# A minibinder against hydrogenase maturation factor HypA

The target was the hydrogenase maturation factor HypA from Pseudomonadota.

Target sequence: MHELTIASSLIELASDHASRNGRGRVTGMHVRLGVMCGIARSLYFCFGPATRGTRCEGAKLHIEEVPLTIFCEHCAEARSPLSLSNLRCPDCGRPSRKVLSGREMELTHIELEDEPPQPAAQARQTLQ

Starting binder: NPNRNRRTLYVTQREIGDRVRLIFELYRGDDPEPEKTLIIEVPYDADDPAPVFMERIRVAFAFQ

Predicted complex (target, then binder):
């Protein structure tokens, strides 16, 4: 399952960063997904369970879906096709293979929160 | 200072020939400058499946 593999990779990257100097917990993860990827709903569904036992547990997944645009060489214009399955200029009807947007899969930013200080009774205060 | 407990890691991705450069910038609170910047470069092939590309990023980051 591509969705689970992608979720696991994102979670490991974020968790690894959170555990480096100045460790904390991941509270949010922001991703840009092109509509042609077709995985946004599946990624939302599998993200929560995949975070269990990681520094991402309880983190909120935010997905920005990016619409499909193509460059029509005949019109010399960026166009929005009427269908994800038919990459044709809606004005002239010619097909285009120049996809300008809609295939993105990008981690854009991660929100972190530092751990609170430990109680002083038996703890050394460690800021990570 | 509880407002200083929050950090944001921004990830910028730039294609440079047959490689992708990823710039990680770690900000604390609302500071205007990052407290840490990390730059990695990984091979990029538009024909590779997304999971393969994401794994390259994860591995390259782990070596930092």
């Amino acid at each position: 399952m591509h969705e689970l593999t992608i979720a696991s990779s994102l979670i490991e990257l974020a968790s690894d960063h959170a555990s480096r100097n100045g460790r904390g917990r991941v509270t949010g993860m922001h991703v840009r997904l092109g509509v042609m990827c077709g995985i946004a709903r599946s990624l939302y569904f599998c993200f929560g369970p995949a975070t269990r036992g990681t520094r991402c547990e309880g983190a909120k997944l935010h997905i920005e879906e990016v619409p499909l645009t193509i460059f029509c060489e005949h019109c010399a214009e960026a166009r929005s096709p009427l269908s994800l399955s038919n990459l044709r200029c809606p004005d002239c009807g010619r097909p285009s293979r120049k996809v300008l947007s809609g295939r993105e899969m990008e981690l854009t930013h991660i929100e972190l929160e530092d751990e609170p200080p430990q109680p002083a009774a038996q703890a050394r205060q460690t800021l990570q | 200072n509880p407002n200083r407990n929050r950090r944001t890691l921004y990830v910028t991705q730039r294609e440079i020939g047959d490689r992708v450069r990823l710039i990680f910038e770690l900000y604390r609170g609302d500071d205007p400058e990052p407290e840490k910047t990390l730059i990695i470069e990984v091979p990029y092939d538009a024909d590779d499946p997304a999971p393969v590309f994401m794994e390259r990023i994860r591995v390259a980051f782990a070596f930092q």

Every structure and binding effect described here was computed, not measured.

## The first strand and its neighbours

Step 1 combined R4E and T8V. The binder's Arg4, in a loop, only grazed the target's Asp114, while Thr8, on its first strand, lay against target His109. The predicted verdict was neutral, so the starting binder remained the working design. Both new side chains kept the old contacts, suggesting that the threonine hydroxyl was dispensable.

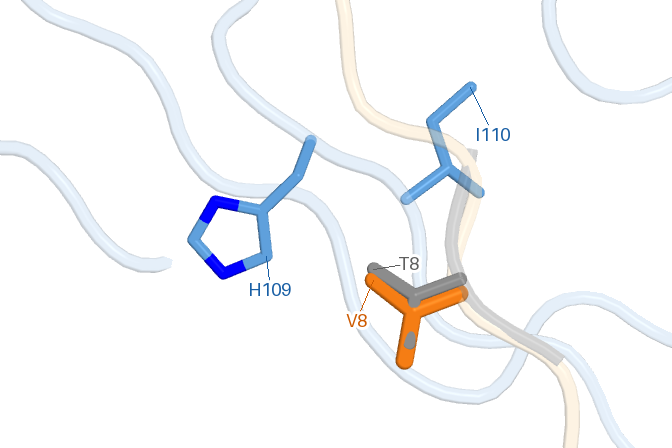
T8V beside target His109 and Ile110, with the old side chain in gray, the new one in orange and target residues in blue. In every panel, a dashed line is a polar contact in that particular model; the text follows the consensus of the predictions, so the two can differ.

Step 2 paired V11I with F61E. The binder's Val11 touched target Leu107 and Thr108, with a backbone hydrogen bond to the latter, and Phe61, on the binder's helix, rested on target Leu13, Asp16, His17 and Arg20. Versus the working design, this variant was predicted to be the stronger binder, and both mutations were kept. In a shifted pose, Ile11 retained the backbone bond and the Leu107 contact, Glu61 formed a salt bridge with target Arg20, and the binder's Phe53 reached target Ile6 and Met105. Any of these may have helped, and neither mutation was tested alone.

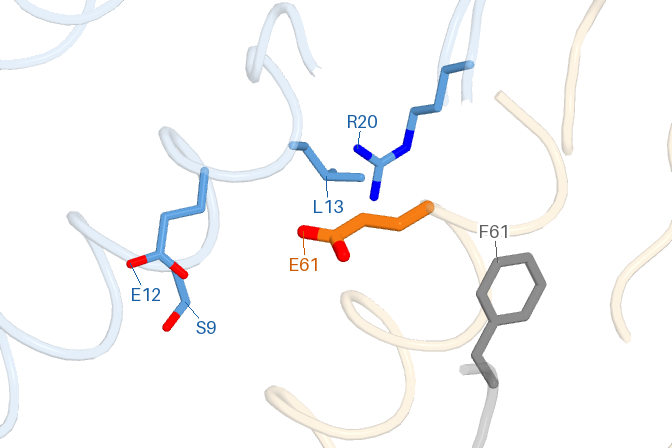
F61E near target Leu13 and Arg20, with the old binder laid onto the new pose.

Step 3 introduced Y10E and R28A. The binder's Tyr10 leaned on target His109, and Arg28, on its second strand, formed a salt bridge with target Asp114. With these mutations, the modelled binder held the target less firmly, and they were dropped. Glu10 still met His109, but Ala28 made no lasting contact. Making the binder more negative beside an acidic stretch of the target may have been the cost.

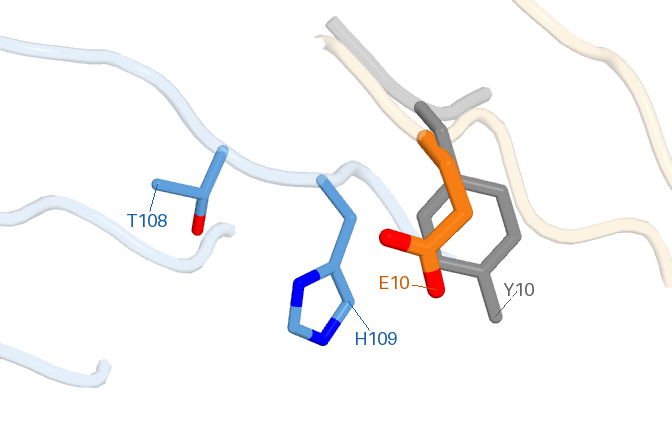
Y10E beside target Thr108 and His109.

Step 4 tried T8H and Y10Q, changing both binder residues that lay against target His109. In predicted binding, the variant was on par with the working design, which stayed unchanged. His8 kept that contact, while Gln10 merely brushed target Thr108, so the tyrosine ring seemed inessential here.

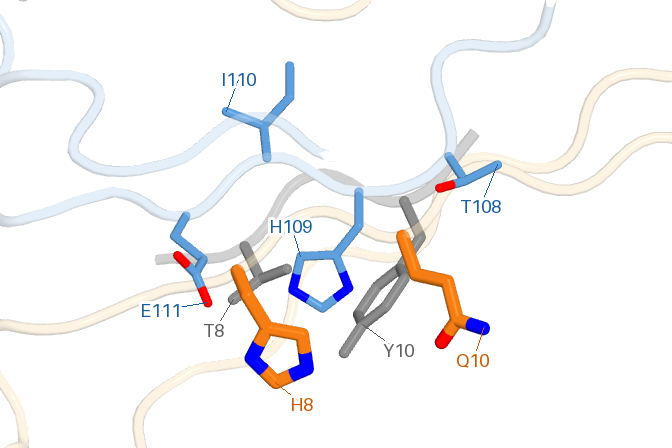
T8H and Y10Q along the target strand from Thr108 to Glu111.

## Along the helix

Step 5 combined I11V and R56I. The binder's Ile11 touched target Leu107, while Arg56, on the helix, lay along target Glu106 and Leu107 and hydrogen-bonded to the Leu107 backbone. Swapped into the working design, the pair severely impaired predicted binding and was discarded. The pose moved, Val11 touched Thr108 instead of Leu107, and Ile56 met Leu107 without the hydrogen bond. Either the smaller strand residue or a β-branched residue in the helix could have unsettled the fit.

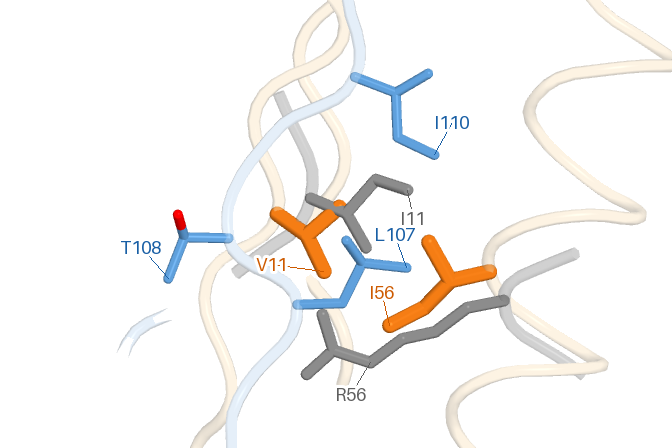
R56I and I11V near target Leu107, Thr108 and Ile110, with the old binder laid onto the new pose.

Step 6 made the single helix mutation M54T, where the methionine had touched the target's Ser9. With M54T in place, computed binding fell, so Met54 stayed. Thr54 had no consistent partner, probably because it was too short to reach the target's helix.

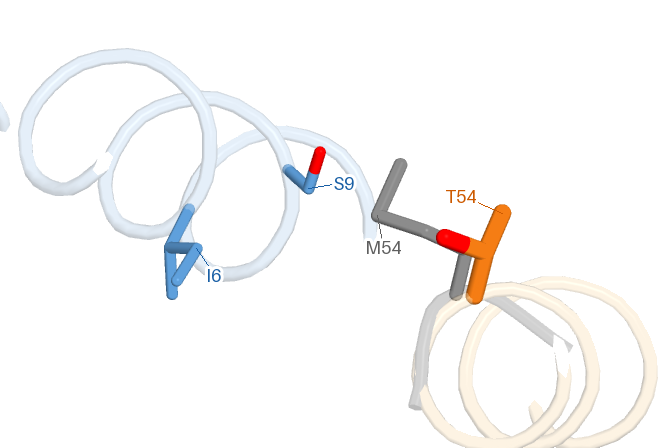
M54T opposite target Ile6 and Ser9.

Step 7 tested F53E. The binder's Phe53 sat among target Ile6, Leu10, Met105, Glu106 and Leu107. The computed verdict was no real change, and phenylalanine was retained. Glu53 kept all those neighbours except Leu10 and added a hydrogen bond to the Leu107 backbone, which may have offset the loss of the ring.

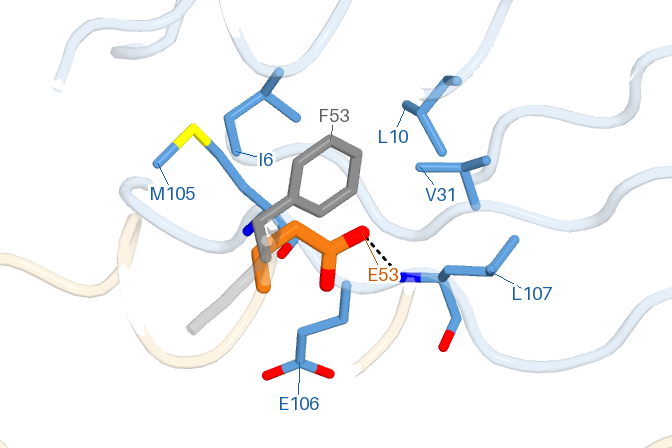
F53E among target Ile6, Leu10, Val31, Met105, Glu106 and Leu107.

## Around the target's Asp114

Step 8 made R7D. The binder's Arg7 paired through its backbone with target Leu112, lay against that residue and formed a salt bridge with target Asp114. Against the working design, the variant was predicted to be much the weaker binder, and it was set aside. Asp7 preserved the Leu112 contacts but put a carboxylate beside Asp114, presumably turning attraction into repulsion.

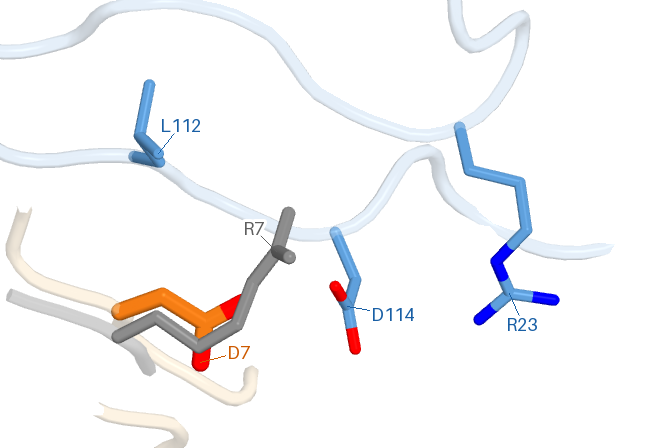
R7D near target Arg23, Leu112 and Asp114.

Step 9 combined R7V, at that same arginine, with N5M, at a loop residue whose backbone bonded to that of target Asp114. The modelled binder held the target far less firmly, and neither mutation was kept. The backbone bonds survived and Val7 touched both Leu112 and Asp114, but the salt bridge was gone. Simple contact apparently could not replace the charge pair, although Met5 may have contributed.

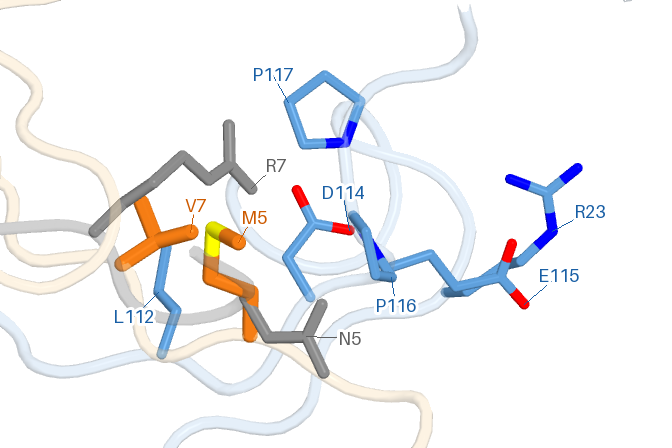
R7V and N5M near target Arg23, Leu112 and the stretch from Asp114 to Pro117.

## The helix face and the strands beside it

Step 10 made E61L, replacing the binder glutamate that touched target Leu13 and paired with target Arg20. In predicted binding, this made the binder superior to the working design, and Leu61 was carried forward. It gave up both old contacts and showed a backbone hydrogen bond to target Arg55. Elsewhere, the binder's Ile57 moved from target Ser9 to Leu107, and its Arg58 reached target Leu13. Leucine favors helices and may have seated this one better, but its own contacts did not explain the gain.

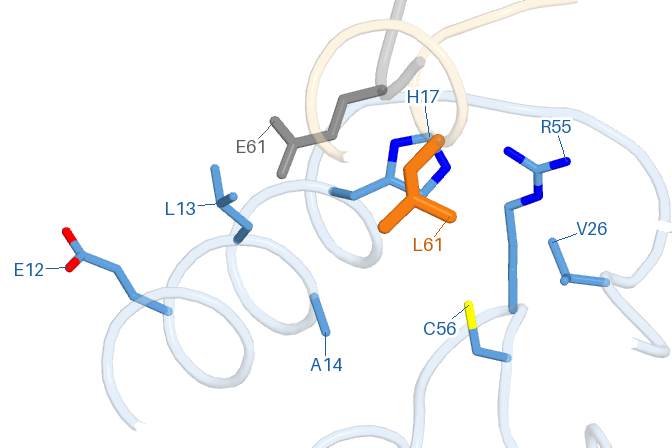
E61L with surrounding target residues, including Leu13, His17 and Arg55.

Step 11 paired N5E with L61F. The binder's Asn5 and Leu61 made backbone hydrogen bonds to target Asp114 and Arg55, respectively. Placed in the working design, the mutations sharply weakened predicted binding and were dropped. Glu5 kept its bond but brought negative charge close to Asp114, and Phe61 settled on target His17 and Arg20 in an altered pose. Repulsion, the bulkier ring or both could have been responsible.

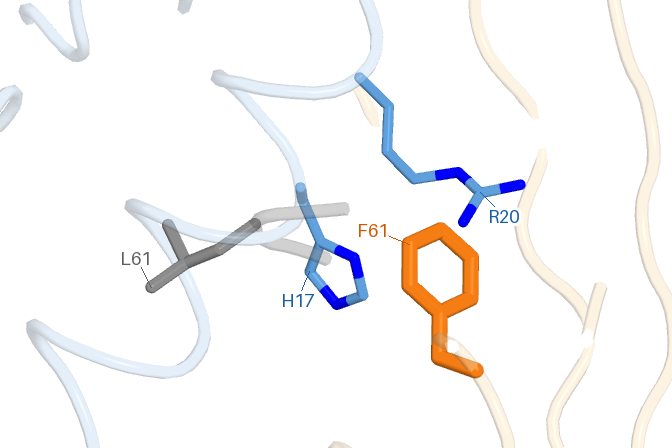
L61F by target His17 and Arg20, with the old binder laid onto the new pose.

Step 12 tried A50V and F53I on the helix. The binder's Ala50 just skimmed target Met105, whereas Phe53 now contacted target Ile6, Val31, Met105, Glu106 and Leu107. With both in place, predicted binding fell, and the working design stood. The binder shifted, with Val50 meeting Ile6 and Met105 while Ile53 came away from the target. A shorter, β-branched side chain at 53 probably lacked the reach that phenylalanine and glutamate shared.

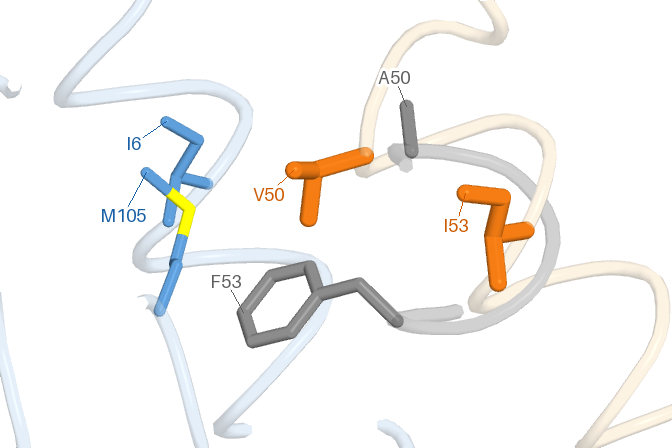
F53I and A50V near target Ile6 and Met105, with the old binder laid onto the new pose.

Step 13 made L9V on the first strand, where the binder's Leu9 touched target Ile110 and paired with its backbone. The predicted verdict was a draw, so leucine stayed. Val9 kept both interactions, suggesting that the full length of leucine was unnecessary.

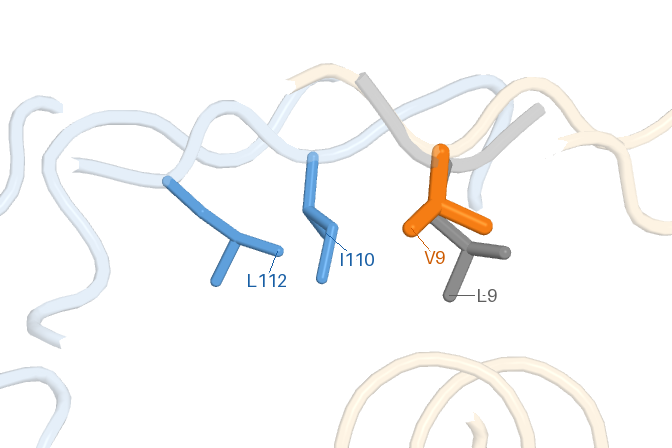
L9V beside target Ile110 and Leu112.

Step 14 combined F53V and A60L. The binder's Phe53 covered the patch around target Ile6 and Met105, and Ala60 lightly touched target Leu107 and Ile110. Compared with the working design, the variant was expected to bind far more weakly and was not kept. The pose changed, and neither new side chain stayed in contact with the target. This again fitted a lack of reach at 53, though the added bulk at 60 could also have displaced the helix.

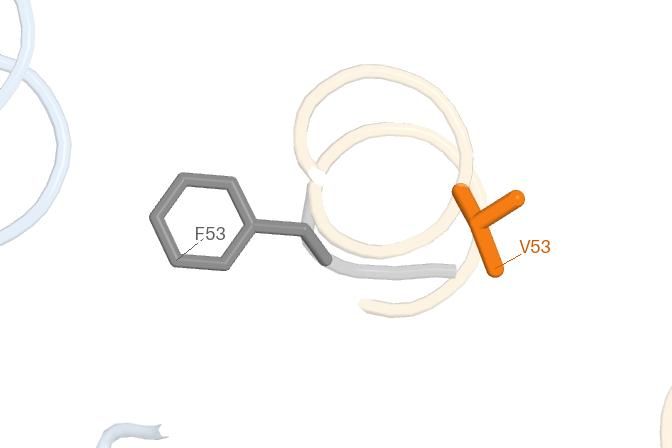
F53V with the old binder laid onto the new pose and no target residue near enough to draw.

Step 15 paired R28N with F53I, replacing an arginine that bridged to target Asp114 and the same phenylalanine. The modelled binder held the target much less firmly, and both were discarded. Neither Asn28 nor Ile53 engaged the target in the shifted pose. Giving up contacts at opposite ends of the interface may have compounded the damage.

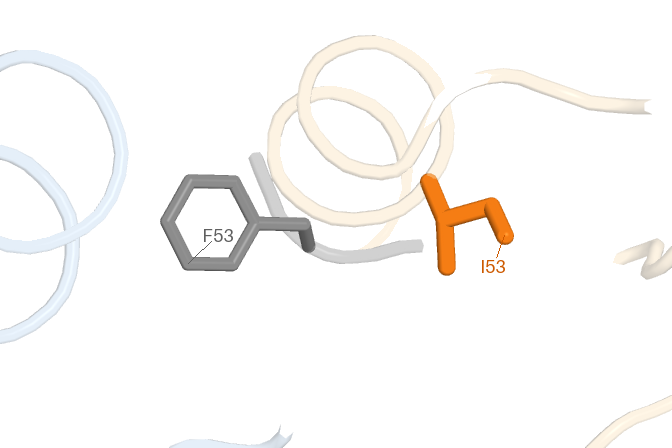
F53I with the old binder superposed on the new pose and no target residue within drawing range.

Step 16 tried R28K and R56L. The binder's Arg28 paired with target Asp114, and Arg56 lay on target Glu106 and Leu107, bonding to the latter's backbone. In computed binding, the variant matched the working design without replacing it. Lys28 lost the salt bridge and Leu56 merely rested on Leu107, while the binder's Arg7 gained a hydrogen bond to the backbone of target Arg23. Neither lost polar contact therefore seemed indispensable, at least with a positive charge kept at 28 and a helix-friendly residue at 56.

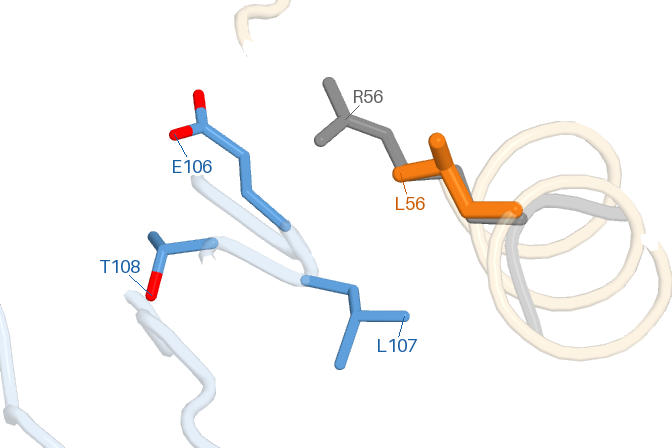
R56L alongside target Glu106, Leu107 and Thr108.

## Where strand and helix meet the target

Step 17 combined R7I and A62H. The binder's Arg7 engaged target Leu112 and Asp114, and Ala62 grazed target His17. Swapped into the working design, the pair greatly impaired predicted binding and was dropped. The pose moved, His62 found no stable partner, and Ile7 kept the backbone pairing without the salt bridge. As with aspartate and valine at 7, the missing positive charge was the likeliest cause.

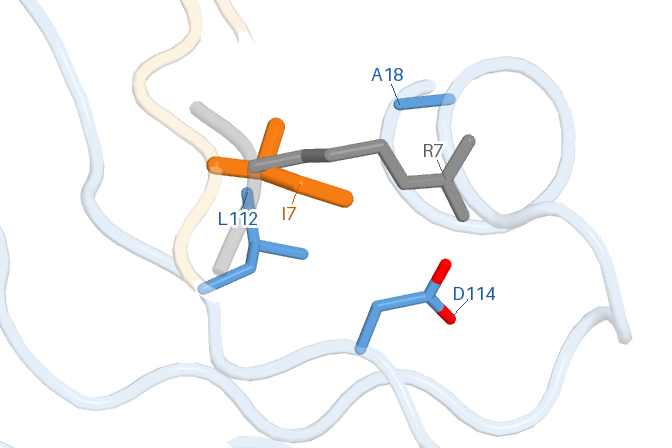
R7I near target Ala18, Leu112 and Asp114, with the old binder laid onto the new pose.

Step 18 paired L9S with M54W. The binder's Leu9 lay on target Ile110, and its Met54 touched the target's Ser9. With these in place, predicted binding rose, and both entered the working design. In a new pose, Trp54 spread across target Ile6, Ser9, Leu10, Leu13 and Met105, while the binder's Ser9 kept the backbone pairing with Ile110 and hydrogen-bonded to target His17. The broad indole plausibly suited that mostly hydrophobic surface, and the hydroxyl its polar neighbour, but their contributions could not be separated.

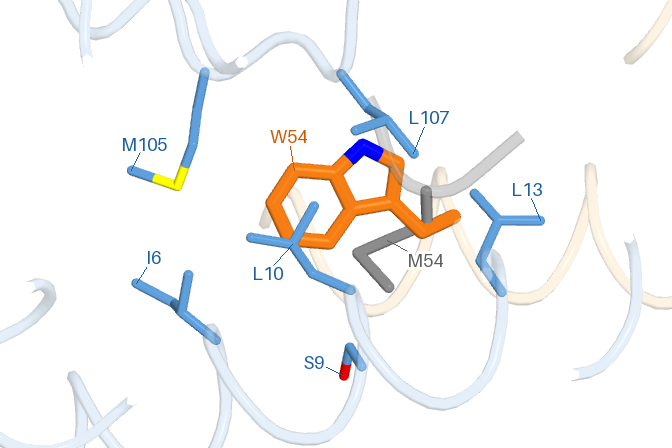
M54W among target Ile6, Ser9, Leu10, Leu13, Met105 and Leu107, with the old binder laid onto the new pose.

Step 19 combined N5G and I57N. The binder's Asn5 bonded through its backbone to target Asp114, and Ile57 rested on target Leu13. The predicted verdict was a large loss, and neither was kept. The binder could not be placed reliably, so no contacts were available to explain it. A more flexible loop and a polar amide facing leucine were both plausible causes.

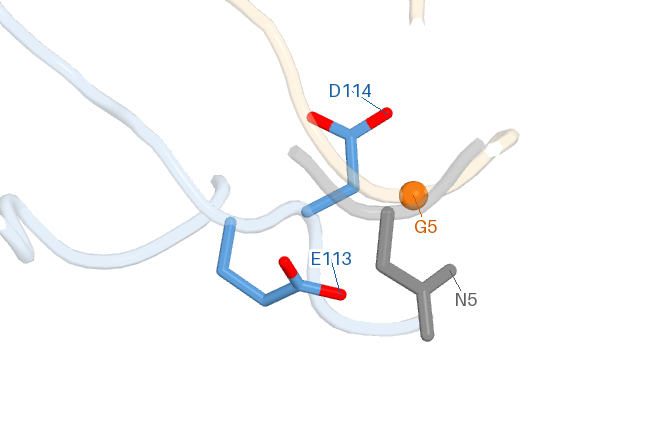
N5G near target Glu113 and Asp114.

## The interface as a whole

The best design came from step 18. It carried L9S, V11I, M54W and F61L relative to the starting binder and was predicted to bind far better.

Final binder: NPNRNRRTSYITQREIGDRVRLIFELYRGDDPEPEKTLIIEVPYDADDPAPVFWERIRVALAFQ

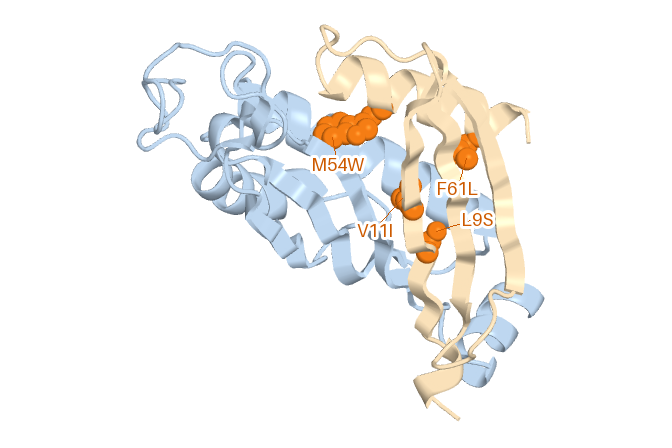
The final complex, with the target in pale blue, the binder in pale orange and side chains that differ from the start as orange spheres.

The predictions favored a binder that paired a strand with the target's strand and laid a helix against its helix. The backbones of binder positions 5, 7, 9 and 11 bonded to target Asp114, Leu112, Ile110 and Thr108. Arginine at 7 was the clearest side-chain preference, since every variant lacking it fared far worse. A positive residue at 28 also looked preferable. Serine at 9 and isoleucine at 11 belonged to favorable pairs, while positions 8 and 10 tolerated some variety.

On the binder's helix, the favored arrangement put a large hydrophobic residue at 54, isoleucine at 57 against target Leu13, arginine at 58 against target Glu12 and Asp16, and leucine rather than glutamate at 61. Position 53 accepted phenylalanine or glutamate in an earlier pose, although it was not among the final contacts. The predictions argued against negative charge close to target Asp114, especially at binder position 7, and against β-branched residues at 53, 54 and 56, with the caveat that only at 54 was such a residue tested alone.